The target is a TonB-dependent receptor from Flavobacterium, possibly just one domain of it.

Target sequence: MKKIISLFFCHLAILSFGQEAATKSKVIRGFVFDNSYYASIPLPAVEIPIEIIGMERKTKTDNDGKFEIEAKEGDVLIIHDAFIKTQKILITDKNCYEINLGTVIESYPIYFQSKKVARQNSRYYRKLVKKVMKKIESGFYNCLD

The binder is an antibody Fv, which starts as: VH: QVQLQHSGGGLEQPGGSLRISCAASGFTSKNTYDSWVRQAPGKGLQWVSTIKRLGNPVHYADSVRGRFTVSRDTSKNMVYLQMNSLRVEDTALYYCVKQDWSDFFWGQGTLVTVSS VL: DIQMTQSPATLSVSPGETVTLSCRASQSVYYFLAWYRHKAGQAPMILVSGQNKRASGAPARFSGSGYGTEFTLTITSLQSEDFAVYYCLQTGQRPYTFGQGTKVEVK

Here is the predicted structure of the unmutated complex.
Amino acid sequence: MKKIISLFFCHLAILSFGQEAATKSKVIRGFVFDNSYYASIPLPAVEIPIEIIGMERKTKTDNDGKFEIEAKEGDVLIIHDAFIKTQKILITDKNCYEINLGTVIESYPIYFQSKKVARQNSRYYRKLVKKVMKKIESGFYNCLD
Amino acid sequence: QVQLQHSGGGLEQPGGSLRISCAASGFTSKNTYDSWVRQAPGKGLQWVSTIKRLGNPVHYADSVRGRFTVSRDTSKNMVYLQMNSLRVEDTALYYCVKQDWSDFFWGQGTLVTVSS
Amino acid sequence: DIQMTQSPATLSVSPGETVTLSCRASQSVYYFLAWYRHKAGQAPMILVSGQNKRASGAPARFSGSGYGTEFTLTITSLQSEDFAVYYCLQTGQRPYTFGQGTKVEVK
């Protein structure tokens, strides 16, 4: 049996780990959006978990879809939620990230709900779109690095 | 300190309807998802449905899609599963599962039996 | 759907032994894999989740490993309550799917 070969491959795997990345932590921030059935524009994705692969450091987006987390260049963020496709984001020299999760995944379109619930949702999203449009126009969501 | 109390199980005939529910205590408003998981006699665990606390997305297993409806009453901290057009293969022990981030909290389960 | 395959199907061991259970996913689930212990008449107990982190309240003898498609649960020094069925659950992609279970029984 070639035990020496097995140990050699283990050392190669360790050496390929991103050891040339910057070693100093920095606070990064970002804005996360998704595409809702009810809206013609991307909306802030709220309470979306964000983790760093290989670490226990995590956060979640706020009501504006904003997050902040301490990370280093070469770290990988993983964005995972029950209703979106998982995304990985490589941390570079940038301090701010704009992320679109795409279309929310669901078994039923929201309009199969009762007329009362559908009306409440329609009013909620209409109000939210108006607020978001004003913030977009003001540059609130822009990453200016 | 989180406690989940099931109710609403029982015996039904094929084609019938049943509503099961799950009440939570000790929860903060931070739980992200409410889910139903079932285990048929002699079978493994199957994820049935999930509903997100914020927003409106729901997801169902294909085997129950169009027949089951998951809903919440947040003022009572309740989760419901309305089961329509019941089939014999829906016979199972039904667990409610509440998720807070990566933590999952399971109820004791309620038995639903569908037989002629 | 992602198929989860557990091995072995049944494991016969004595108390105090160390065992390793395996779970394979048909496609990558990253680290979104949980392990459960399920004793008859009780709710499933979560043992490991997140990035192979032992769940709150799970005994220290449980440890998880894996990323992508290959995962293991290690139980050191088996106790009487550990003779049960163990399930892996992937939460990396909808629909969430369980493995078929590994039954750990006393020799």

The site spans strands that carry E47, E51, K60, I78 and H80, and loops that include G54 to E56, D81 to T86 and V104 to Y108. Binder residues take the prefix H: or L: for the heavy or light chain, and unprefixed residues belong to the target. Numbering runs sequentially along each chain rather than following an antibody scheme.

Every structure and binding effect described here is computed, not measured. Each mutant is made from, and compared with, the best design so far, called the reference.

## Mutant 1: H:N56->I

H:N56->I, in CDR-H2, is strongly disfavored by the calculation and is dropped. The asparagine hydrogen-bonds to N121, whereas isoleucine makes no lasting contact. Nearby, H:V58 gains contact with F83 but loses its backbone hydrogen bond to S107, and H:P57 leaves F83. The cost may therefore reflect a disturbed loop as well as the missing amide.

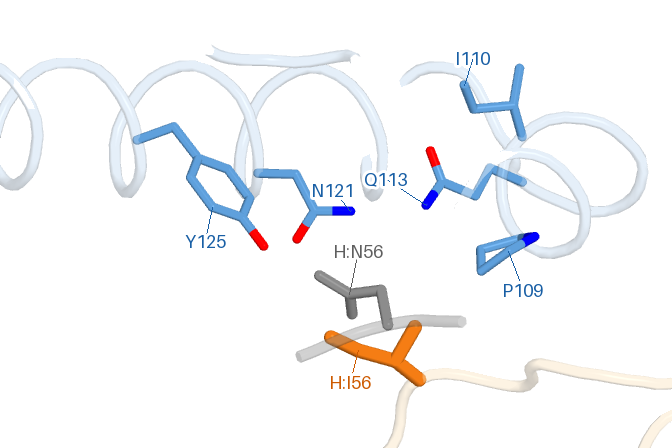
H:N56->I with target P109, I110, Q113, N121 and Y125, showing the old side chain in gray, the new one in orange and the target residues in blue. In every panel, a dashed line is a polar contact in that particular model; only those that persist from model to model count as bonds in the text.

## Mutant 2: H:Y33->V

In CDR-H1, H:Y33->V leaves predicted affinity about level. Tyrosine hydrogen-bonds to D81 and lies against A82 and F83, while the shorter valine reaches only A82. The lost contacts appear dispensable, perhaps because H:K52 also engages D81 and F83. The tyrosine stays.

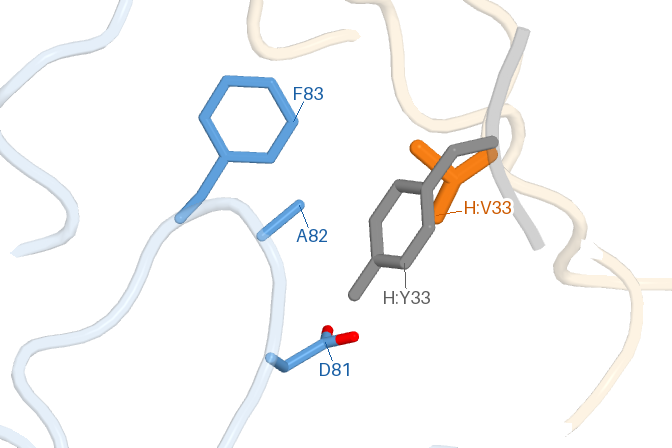
H:Y33->V beside target D81, A82 and F83.

## Mutant 3: L:G92->E

L:G92->E, in CDR-L3, is expected to enhance affinity. Glycine only grazes H80 and T86. Glutamate hydrogen-bonds to H80 through its backbone and also bonds to T86, so the gain plausibly comes from engaging polar groups that glycine leaves unused. This mutant becomes the reference.

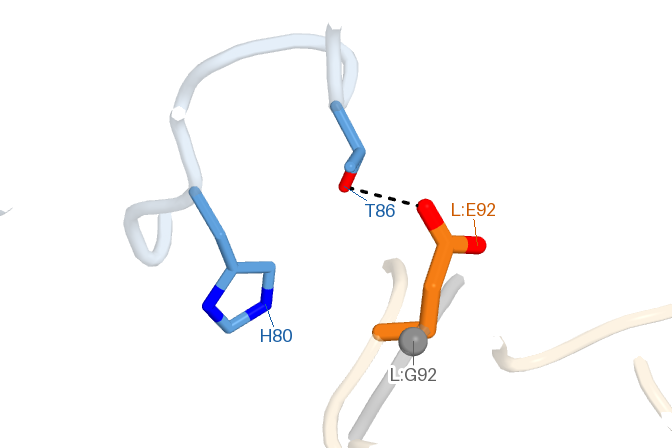
L:G92->E beside target H80 and T86.

## Mutant 4: L:T91->Y

The calculation favors L:T91->Y, at the adjacent CDR-L3 position, and the change is carried forward. Both residues make the same backbone hydrogen bond to H80, so their direct contacts do not explain the gain. H:W101 newly rests against E51, which hints that the larger ring acts by positioning its neighbors.

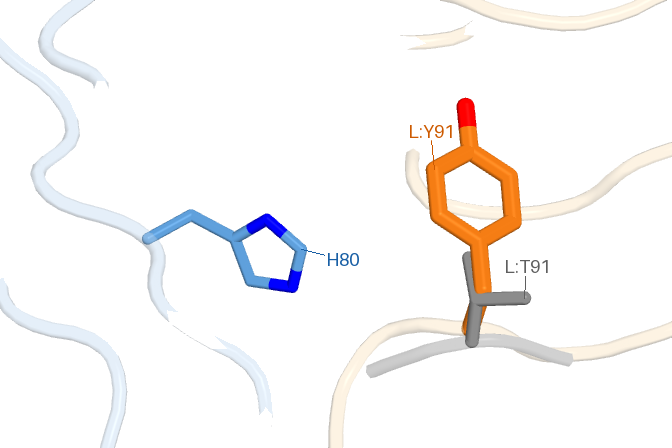
L:T91->Y beside target H80.

## Mutant 5: L:Y96->I

With L:Y96->I, later in CDR-L3, expected affinity hardly moves. Tyrosine touches A82 and isoleucine does not hold that contact, while L:Y91 gains packing against H80. Either the two effects offset each other or neither matters much. The reference is unchanged.

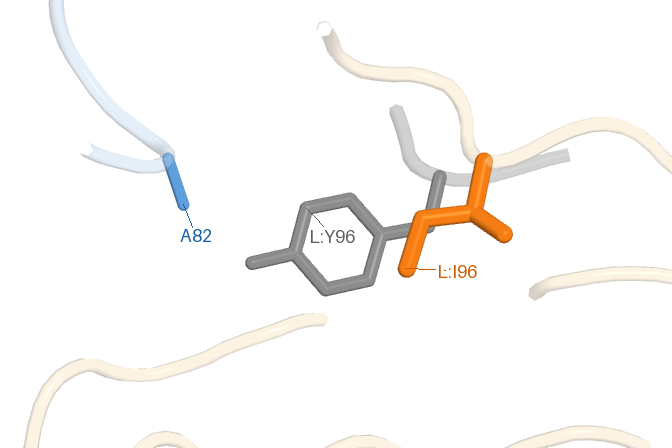
L:Y96->I beside target A82.

## Mutant 6: L:F32->S

L:F32->S, in CDR-L1, is expected to reduce affinity sharply. The phenyl ring covers I78 and H80, but the small, polar serine merely brushes H80. L:Y30 also loses I78, and L:Y31 loses both its hydrogen bond and its packing with E51. The ring seems to bury a patch of strand surface while bracing the rest of its loop, and it is retained.

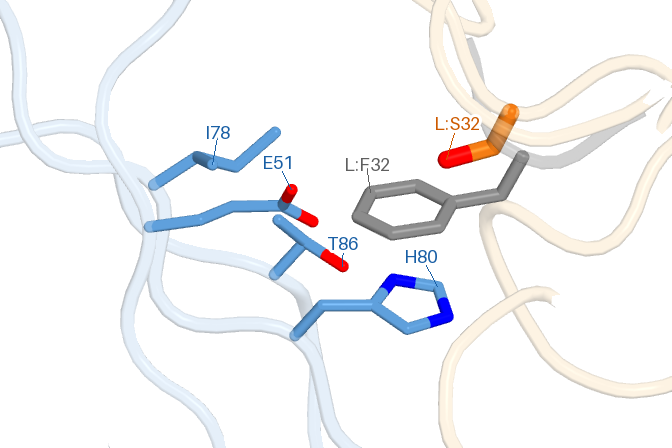
L:F32->S with target E51, I78, H80 and T86.

## Mutant 7: L:R94->V

Back in CDR-L3, L:R94->V is favored by the calculation. In the reference, arginine lies against A82 and F83. Valine keeps those contacts, adds I105 and forms a backbone-to-backbone hydrogen bond with A82, while L:Q93 also gains contact with I105. A compact nonpolar side chain probably suits this hydrophobic patch better than a long, charged one. This mutant is the new reference.

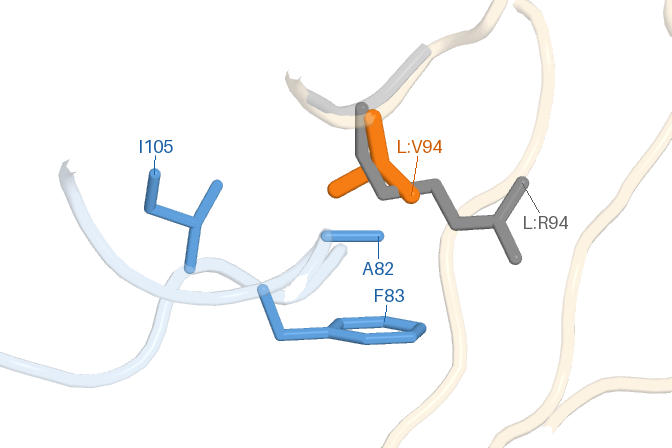
L:R94->V among target A82, F83 and I105.

## Mutant 8: L:Y91->F

L:Y91->F makes no appreciable difference to predicted affinity. The backbone bond to H80 persists, although a hydrogen bond between H:T32 and K60 disappears. Since phenylalanine matches tyrosine, the earlier gain over threonine likely comes from the ring rather than its hydroxyl. Tyrosine is kept.

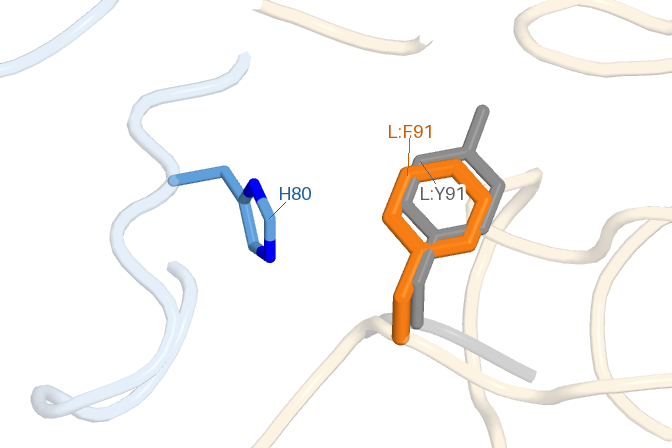
L:Y91->F beside target H80.

## Mutant 9: H:V58->Y

The calculation is indifferent to H:V58->Y in CDR-H2. Both residues pair with S107 backbone to backbone, an interaction that needs no particular side chain. Tyrosine adds contact with Y108, but H:L54 comes away from V46. With no net benefit, valine remains.

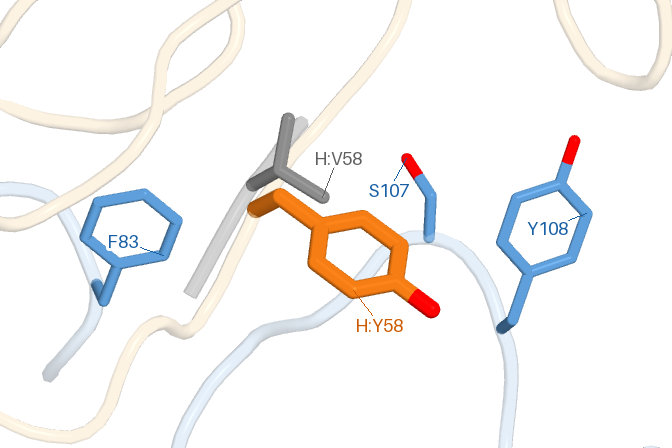
H:V58->Y with target F83, S107 and Y108.

## Mutant 10: L:F32->P

L:F32->P is heavily disfavored by the calculation and is set aside. Proline still contacts H80 but gives up I78. Both L:Y91 and L:E92 lose their backbone bonds to H80, and H:T32 loses its bond to K60. Proline's constrained backbone may contribute, but serine also fares badly, so the simplest shared explanation is the missing ring over I78.

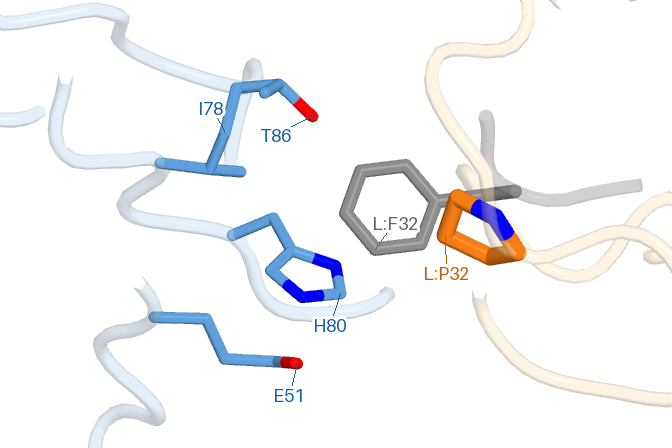
L:F32->P with target E51, I78, H80 and T86.

## Mutant 11: L:K53->A

Predicted affinity is essentially unaffected by L:K53->A in CDR-L2. Lysine forms a salt bridge with E56, and alanine has no persistent contact. Charge pairs often give little net benefit because water solvates the separate charges well, and that may apply here. The reference keeps its lysine.

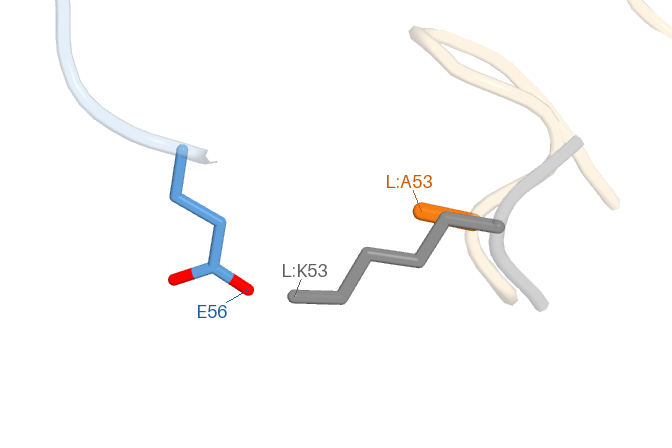
L:K53->A beside target E56.

## Mutant 12: H:R53->N

H:R53->N, in CDR-H2, is neither favored nor disfavored by the calculation. The shorter, neutral asparagine gives up arginine's salt bridge to E47 without replacing it, and the bond from H:T32 to K60 also goes. Neither interaction appears essential. The change is not adopted.

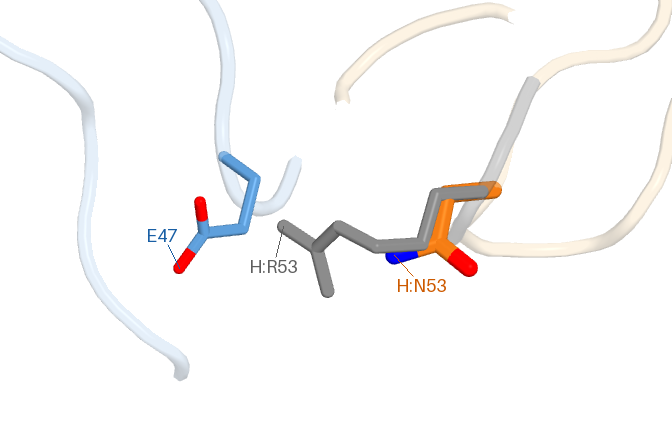
H:R53->N beside target E47.

## Mutant 13: L:Y96->W

For L:Y96->W, the prediction stays close to the reference, which stands. Despite its size, tryptophan does not maintain tyrosine's contact with A82. The links from H:T32 to K60 and from H:R53 to E47 lapse too. Together with the isoleucine result, this suggests that position L:96 contributes little through A82.

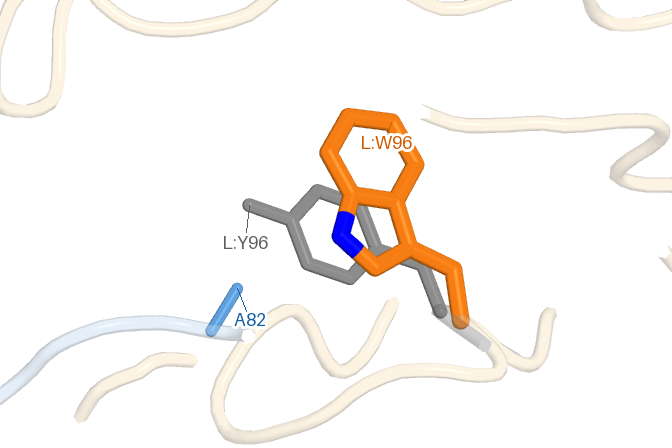
L:Y96->W beside target A82.

## Mutant 14: H:L54->G

H:L54->G, in CDR-H2, is expected to leave affinity much as it is. Leucine sits against V46 and E47, and glycine, lacking a side chain, keeps neither contact. This part of the interface apparently bears little load. The change is not carried forward.

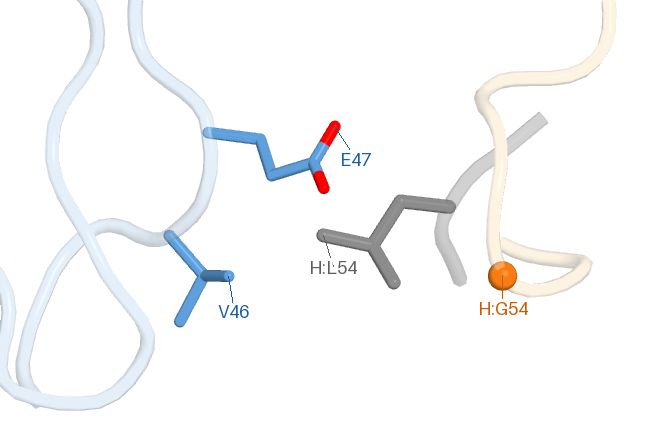
H:L54->G beside target V46 and E47.

## The final design

The best design is mutant 7, which combines L:G92->E, L:T91->Y and L:R94->V, all in CDR-L3. The calculation favors it over the start by a wide margin and models its interface with confidence.

Final sequences: VH: QVQLQHSGGGLEQPGGSLRISCAASGFTSKNTYDSWVRQAPGKGLQWVSTIKRLGNPVHYADSVRGRFTVSRDTSKNMVYLQMNSLRVEDTALYYCVKQDWSDFFWGQGTLVTVSS VL: DIQMTQSPATLSVSPGETVTLSCRASQSVYYFLAWYRHKAGQAPMILVSGQNKRASGAPARFSGSGYGTEFTLTITSLQSEDFAVYYCLQYEQVPYTFGQGTKVEVK

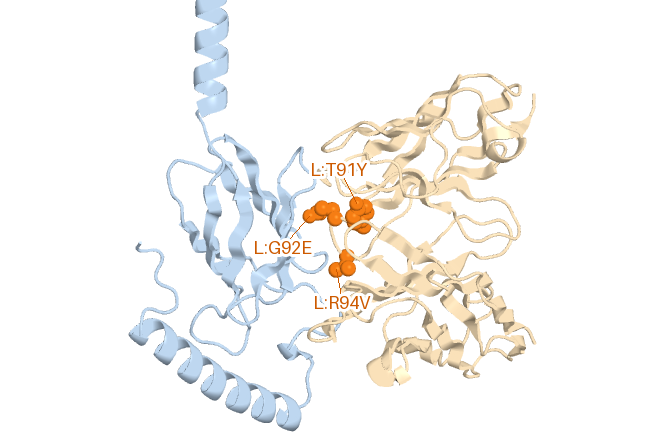
The whole final complex, with the target in pale blue, the binder in pale orange and the side chains that differ from the start as orange spheres.

## What this target wants from a binder

The predictions favor an interface centered on I78, H80 and the following loop, gripped by CDR-L1 and CDR-L3. They favor phenylalanine at L:32 over I78 and H80, and an aromatic ring at L:91. They also favor glutamate at L:92, bonding to H80 and T86, and a compact hydrophobic residue such as valine at L:94, against A82, F83 and I105.

On the heavy chain, asparagine is preferred to isoleucine at H:56, although its bond to N121 is not evident in the final model. H:W101 against P49, E51 and K58 to K60, and L:Q51 bonded to the backbone of I52, G54 and M55, look important in the model but remain untested.

Positions H:33, H:53, H:54, H:58, L:53 and L:96 tolerate the single changes tried, and the salt bridges to E47 and E56 each seem optional. The predictions argue against serine or proline at L:32, and suggest avoiding changes that disrupt the backbone hydrogen bonds to H80 or S107.